Engineer: The target is a SpoIIAA-like protein from Agitococcus, possibly one domain of it: MTVTVDFEANQLLVLRGSGILTHEEFTQSKQAVAALLKQHGKLAIMIVIEEDFSQLQELADWHDTELDAFIQQHVTSLAILGSEKWSAAAQLFFLSGLVAFPIKYFPLAHEPLARAWLMP

The starting antibody Fv, numbered sequentially along each chain, is: VH: EVQLVESGGGLVQPGGSLRLSCAASGFTISSSYMHWVRQAPGKGLEWVARIDPKDGDTRYADSVKGRFTISADTSKNTAYLQMNSLRAEDTAVYYCAKTFGRRGGFTLSVWGQGTLVTVSS VL: DIQMTQSPSSLSASVGDRVTITCRASQDSYDGIPIVVAWYQQKPGKAPKLLIYWNPLLASGVPSRFSGSGSGTDFTLTISSLQPEDFATYYCQQVRSDPVTFGQGTKVEIK

Predicted complex (target, then binder):
Amino acid sequence: MTVTVDFEANQLLVLRGSGILTHEEFTQSKQAVAALLKQHGKLAIMIVIEEDFSQLQELADWHDTELDAFIQQHVTSLAILGSEKWSAAAQLFFLSGLVAFPIKYFPLAHEPLARAWLMP
Amino acid sequence: EVQLVESGGGLVQPGGSLRLSCAASGFTISSSYMHWVRQAPGKGLEWVARIDPKDGDTRYADSVKGRFTISADTSKNTAYLQMNSLRAEDTAVYYCAKTFGRRGGFTLSVWGQGTLVTVSS
Amino acid sequence: DIQMTQSPSSLSASVGDRVTITCRASQDSYDGIPIVVAWYQQKPGKAPKLLIYWNPLLASGVPSRFSGSGSGTDFTLTISSLQPEDFATYYCQQVRSDPVTFGQGTKVEIK
């Protein structure tokens, strides 16, 4: 309920997060993303941190897995939408220094700009 | 259940050497970065060195570069700090610490209890 | 290297007070990505304990009276209602880049 994963026809994967993200929901989301990448190859990803998003519980204990490596190798670009207070933490979470794809953070009101940026 | 235990501290004369050990349990050290952080009596925290045990990459504070060597033995799940040419200003409690993993920045999630190194004539 | 400057160096407050501690980074970004700060609590004779792992996110098990805020170069740790067990020294740390760097610490004393 707090995370949705949708594949769009334009080779775009959209994740939306709300409320409190649990470790279980995060793990399930990664499995869903990896399955879609296996099926469709490399995709652009848009992550939307909804306004009612409140906490990244349990992610402090997150450890890299082979699944994380696979996902990172199959992403062409990442756009993150959210309020300003999450900008630095969200970018750090996704930019472990191990990714080769571009990442950009957008205000929630700027989804059309994020979509345009993902599809050059 | 994740634990770090430092050992090897003690009293040493200026110019002397010590080797500190940081034994890890509850995780594999190659899954994260291993750090040494020191604290002189009554002073703040000072980062000393870190190693990525997976590939052996190291970084050092300028104050210890050339004198201290951080290393890791993944088969023993242990990190080390070899301290040479010790000076009075190296007197501190030395903490071992680890990051969450190898991504998500350099937050030190788990700390050992520390081991005291005293450099005195 | 990114320098972290904490203030005040010490403060005294009563139980129930709202306490704020500030931390300023010498730059607002590293390699195009904003600075991220962690906060630690240290009691005398003990190792530091993680409070905020990526500002503003609380570490597991930390009481909700602790909060982190700020962005750019200026970051704040707030204790909304000081408790007797909050007597400690608090450190900020930038965690975005290698090498990590700490603020000089803020000692909080209960009146």

Analyst: Every structure and binding effect here is computed, not measured.

Engineer: What happens with VH R103→S and VL V95→I together?

Analyst: The mutant scores below the starting design, which remains the incumbent. VH R103, in CDR-H3, lies against target W62 and S96, hydrogen-bonds to S96 and forms a salt bridge with D64, while VL V95 only grazes target L92. The mutant cannot be placed reliably. Losing arginine's charge and reach is a plausible cause, though the substitutions are not separated.

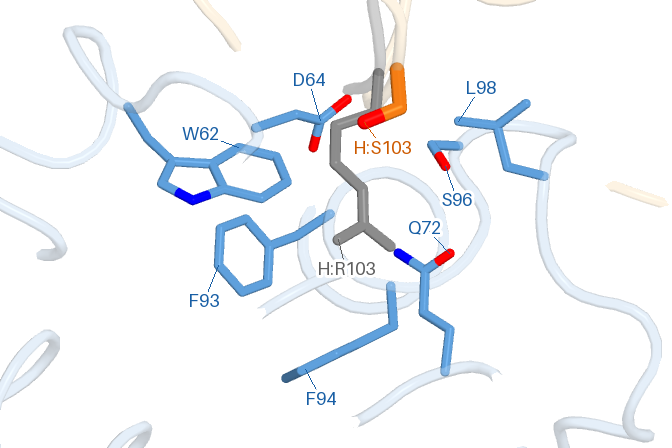
VH R103→S overlaid on the earlier pose near target W62, D64 and S96, with the old side chain gray, the new one orange and target residues blue. In every panel, a dashed line is a polar contact in that particular model; only those that persist from model to model count as bonds in the text.

Engineer: And VH G101→I with VL P34→I?

Analyst: Predicted affinity is lower, and the binding pose is uncertain. In the incumbent, VH G101 brushes target W62 and VL P34 rests on target A88. Glycine and proline both shape loop backbones, so either isoleucine could distort its loop.

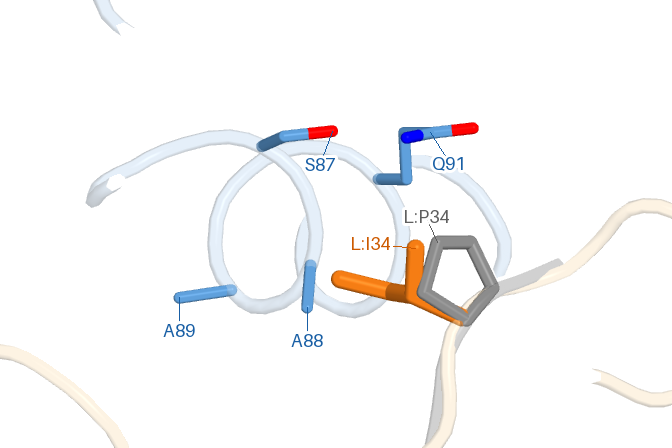
VL P34→I overlaid on the earlier pose near target A88 and Q91.

Engineer: What about VL W54→M and VL S60→Q, both in CDR-L2?

Analyst: The pair is predicted to boost binding and becomes the incumbent. Methionine keeps tryptophan's hydrophobic contacts with target L92 and F93. Serine had no consistent partner, whereas the longer glutamine reaches target Q57 and hydrogen-bonds to the E58 backbone. VL Y53 trades its hydrogen bond to the target L56 backbone for packing against L56 and L59, and VH R103 leaves target W62. Glutamine's reach may help, but neither substitution can take sole credit.

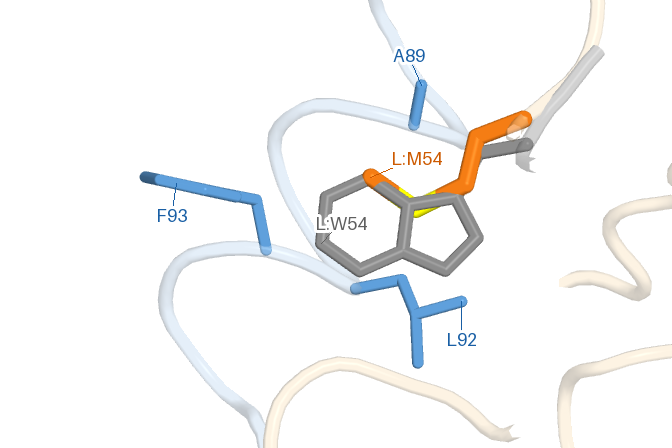
VL W54→M beside target A89, L92 and F93.

Engineer: How do VL I33→R and VL L58→Q fare?

Analyst: The prediction is essentially unchanged, so neither is kept. Arginine touches target L95 as isoleucine did, probably through its aliphatic stem. VL Q58 hydrogen-bonds to target Q55, which leucine only skimmed, but it uses its backbone, so the bond does not call for glutamine in particular.

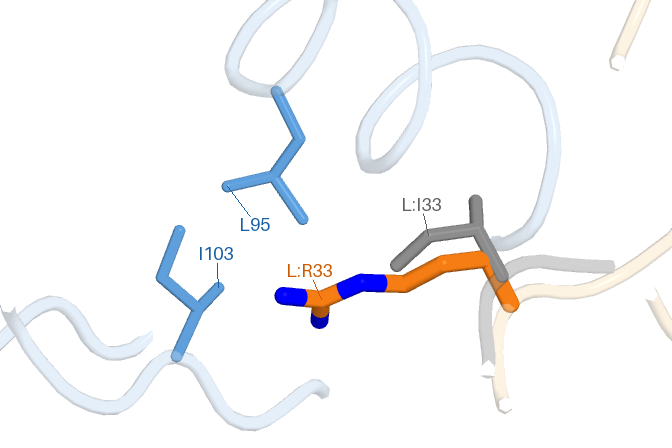
VL I33→R near target L95 and I103.

Engineer: What does VH F100→L do?

Analyst: It scores about level with the incumbent, and phenylalanine stays. This CDR-H3 side chain switches from target L59 to W62. Exchanging one hydrophobic partner for another seems to be an even trade.

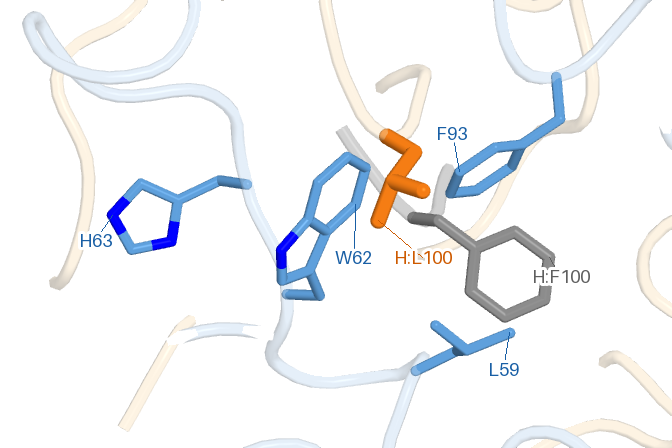
VH F100→L near target L59 and W62.

Engineer: And VL V36→F, in CDR-L1?

Analyst: That is computed to be strongly unfavorable. Valine sits against A88 and L92 on a target helix, and with phenylalanine no dependable pose emerges. Both are hydrophobic, so the likely problem is size: the ring may not fit where the loop meets the helix.

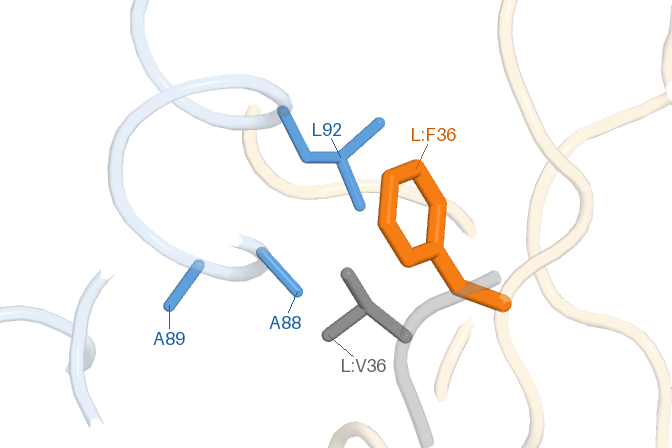
VL V36→F beside target A88, A89 and L92.

Engineer: What about VL L57→Q?

Analyst: It comes out behind in the prediction. This CDR-L2 leucine nestles among target F53, L56 and W86, while the mutant has no well-defined placement. A polar amide probably suits that oily patch poorly, since burying it costs hydrogen bonds to water.

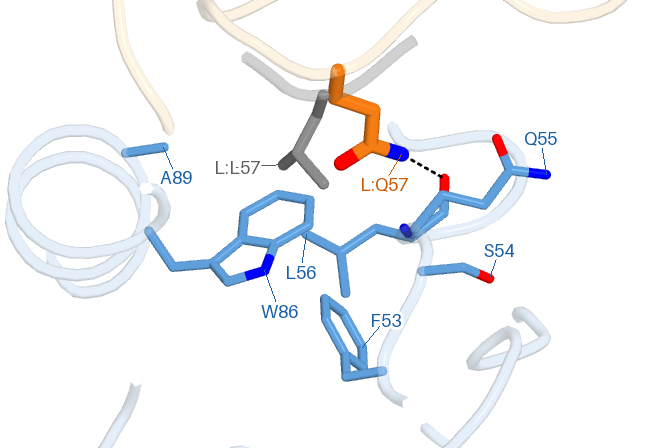
VL L57→Q near target F53, L56 and W86.

Engineer: And its neighbor, VL P56→S?

Analyst: Predicted affinity is much lower. Proline lies against target K85 and W86, and with serine the pose becomes unreliable. Proline offers a nonpolar ring and restrains the backbone, so serine may give up both packing and loop shape.

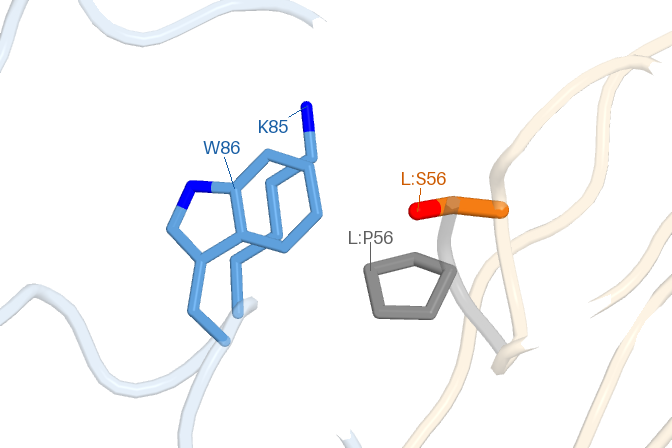
VL P56→S beside target K85 and W86.

Engineer: How about VH R103→D with VL N55→R?

Analyst: The mutant scores far below the incumbent, with no trustworthy pose. VH R103 holds target D64 through a salt bridge and a backbone hydrogen bond, and touches S96. VL N55 lightly contacts target K85 and A89. Aspartate could repel D64, and the new arginine could crowd or repel K85, so either may be responsible.

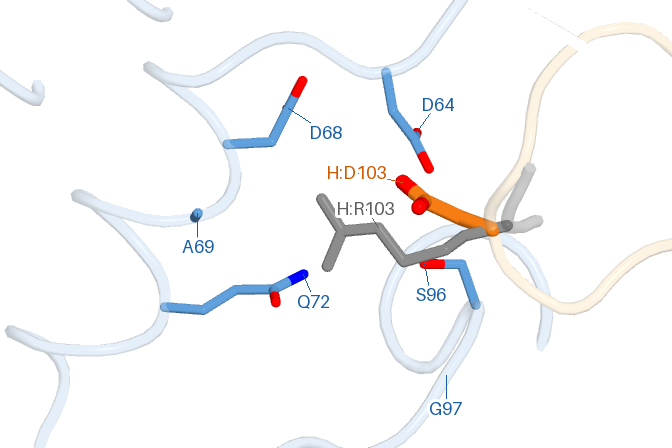
VH R103→D overlaid on the earlier pose near target D64, D68 and S96.

Engineer: What does VH F100→M give?

Analyst: It comes out ahead in the prediction and is carried forward. Methionine keeps the contact with target L59, and the gains appear nearby. VH R102 now forms a salt bridge with target D64 and touches L95, while VH R103 hydrogen-bonds to the target F93 backbone. VL Y53 loses contact with target L56, and VL M54 with F93. Since leucine made no difference here, methionine's flexible, unbranched chain may be what lets CDR-H3 settle better.

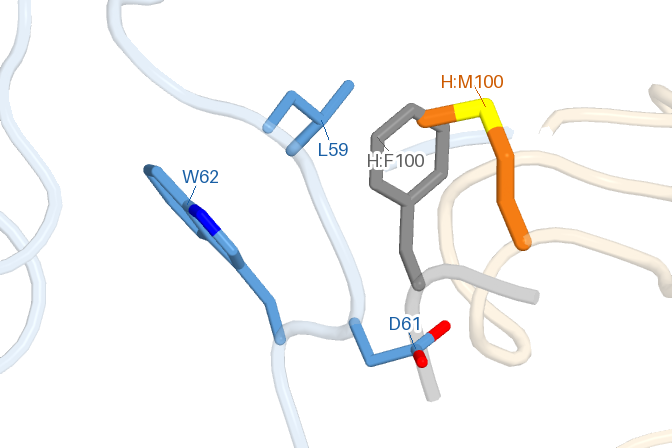
VH F100→M near target L59, D61 and W62.

Engineer: And VL L57→M?

Analyst: This substitution is predicted to diminish binding, so leucine stays. Both side chains touch target Q55, L56 and W86, so the local contacts do not explain it. Elsewhere, VL M54 regains target F93, but VH R102 loses L95, VL I33 loses S96, and VH R103 nears the like-charged target K30. With glutamine also behind, leucine's shape may matter as well as its hydrophobicity.

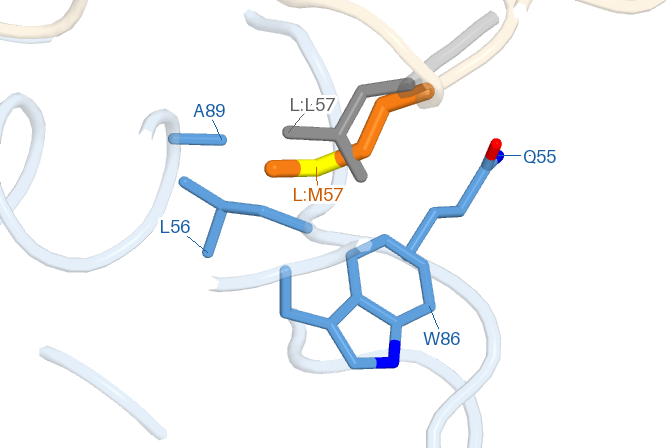
VL L57→M near target Q55, L56 and W86.

Engineer: What about VL I33→L?

Analyst: Predicted affinity is higher, making this the incumbent. Leucine touches target S96 just as isoleucine did, and VL M54 recovers its contact with target F93. Moving the side-chain branch may ease the fit of CDR-L1, though the contacts offer little explanation.

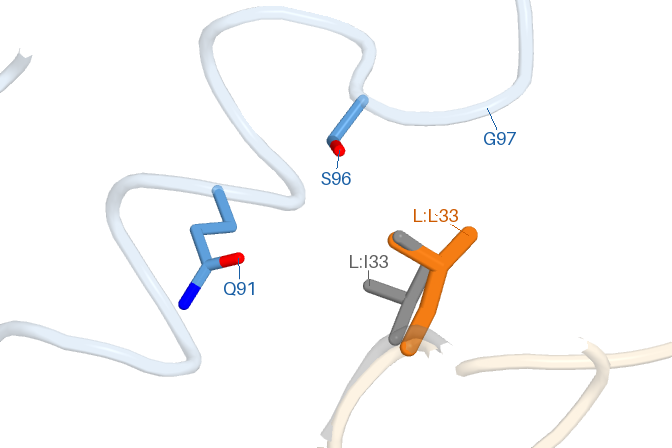
VL I33→L near target Q91, S96 and G97.

Engineer: How do VH R102→F and VH R103→F do together?

Analyst: They come out far behind in the prediction. In the incumbent, VH R102 makes a salt bridge with target D64, hydrogen-bonds to Q72 and touches L95. VH R103 lies along target F26, W62, F93 and L95, pairs with D68 and hydrogen-bonds to the F93 backbone. The mutant has no settled pose. Phenylalanine might suit the hydrophobic neighbors, but it cannot replace those salt bridges or side-chain hydrogen bonds.

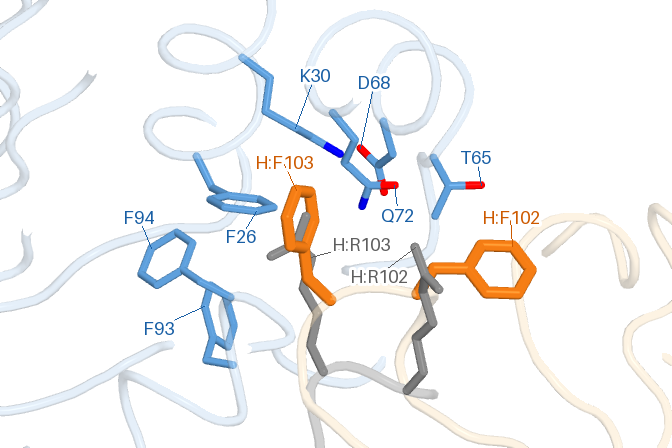
VH R102→F and VH R103→F near target F26, D68, Q72 and F93.

Engineer: And VH R103→K with VL R96→H?

Analyst: That pair is computed to be highly unfavorable. Lysine keeps the positive charge, yet of arginine's partners it retains only target L95. In CDR-L3, histidine loses the contact that VL R96 made with target L92, and VH R102 also lets go of target D64 and L95. Arginine's flat, hydrogen-bonding guanidinium may matter beyond its charge, although the VL substitution could share the blame.

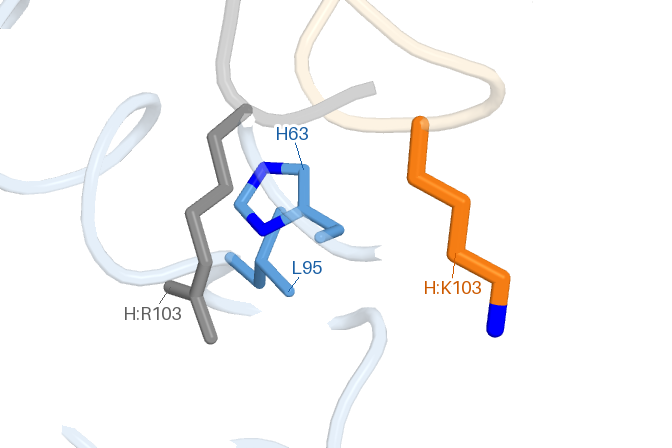
VH R103→K near target H63 and L95, with the old binder overlaid on the new pose.

Engineer: What about VL Y53→F and VL L58→M?

Analyst: The mutant scores above the incumbent and replaces it. VL Y53, a framework residue, was hydrogen-bonding to the target L56 backbone, whereas phenylalanine lacks the hydroxyl and rests against L56 and L59. VL M58 keeps the backbone hydrogen bond that leucine was making to target Q55. VL L57 gains contact with target F53, while VL Q60 loses some packing against target E58. Better nonpolar packing may outweigh the lost bond, but the individual contributions are unknown.

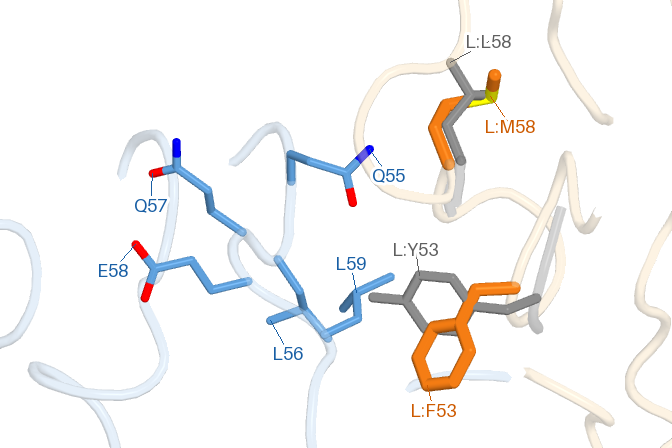
VL Y53→F and VL L58→M beside target Q55, L56 and L59.

Engineer: Which design is best overall?

Analyst: That mutant, with a confidently modelled interface and much higher predicted affinity than the start. It carries VH F100→M and VL I33→L, Y53→F, W54→M, L58→M and S60→Q: VH: EVQLVESGGGLVQPGGSLRLSCAASGFTISSSYMHWVRQAPGKGLEWVARIDPKDGDTRYADSVKGRFTISADTSKNTAYLQMNSLRAEDTAVYYCAKTMGRRGGFTLSVWGQGTLVTVSS VL: DIQMTQSPSSLSASVGDRVTITCRASQDSYDGLPIVVAWYQQKPGKAPKLLIFMNPLMAQGVPSRFSGSGSGTDFTLTISSLQPEDFATYYCQQVRSDPVTFGQGTKVEIK

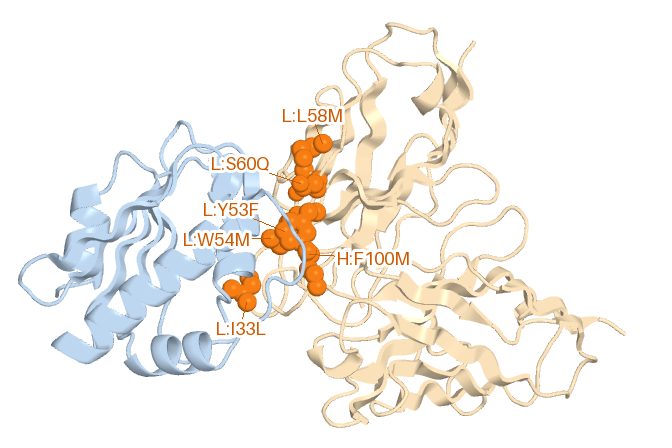
The final complex, with the target pale blue, the binder pale orange and side chains that differ from the start as orange spheres.

Engineer: So what does this target want from a binder?

Analyst: The predictions favor closely fitted hydrophobic side chains from VL. Around the target helix, that means proline at VL 56 against K85 and W86, a compact valine at VL 36 against A88 and L92, and leucine at VL 57 among target F53, L56 and W86. VL P34, M54 and R96 add to the coverage of that helix, and leucine is preferred to isoleucine at VL 33, beside target S96.

Along target Q55 to L59, the favored arrangement combines nonpolar packing from VL F53 with hydrogen bonds from the VL M58 backbone and VL Q60, though these residues arrived in paired substitutions. In CDR-H3, the predictions favor methionine at VH 100 against target L59, and arginines at VH 102 and 103, which pair with target D64 and D68 while touching L95, F26 and F93.

They disfavor a bulky ring at VL 36, serine at VL 56, and glutamine or even methionine at VL 57. Replacing VH R103 also looks risky: every mutant that does so is predicted to bind less well, although each carries a second substitution.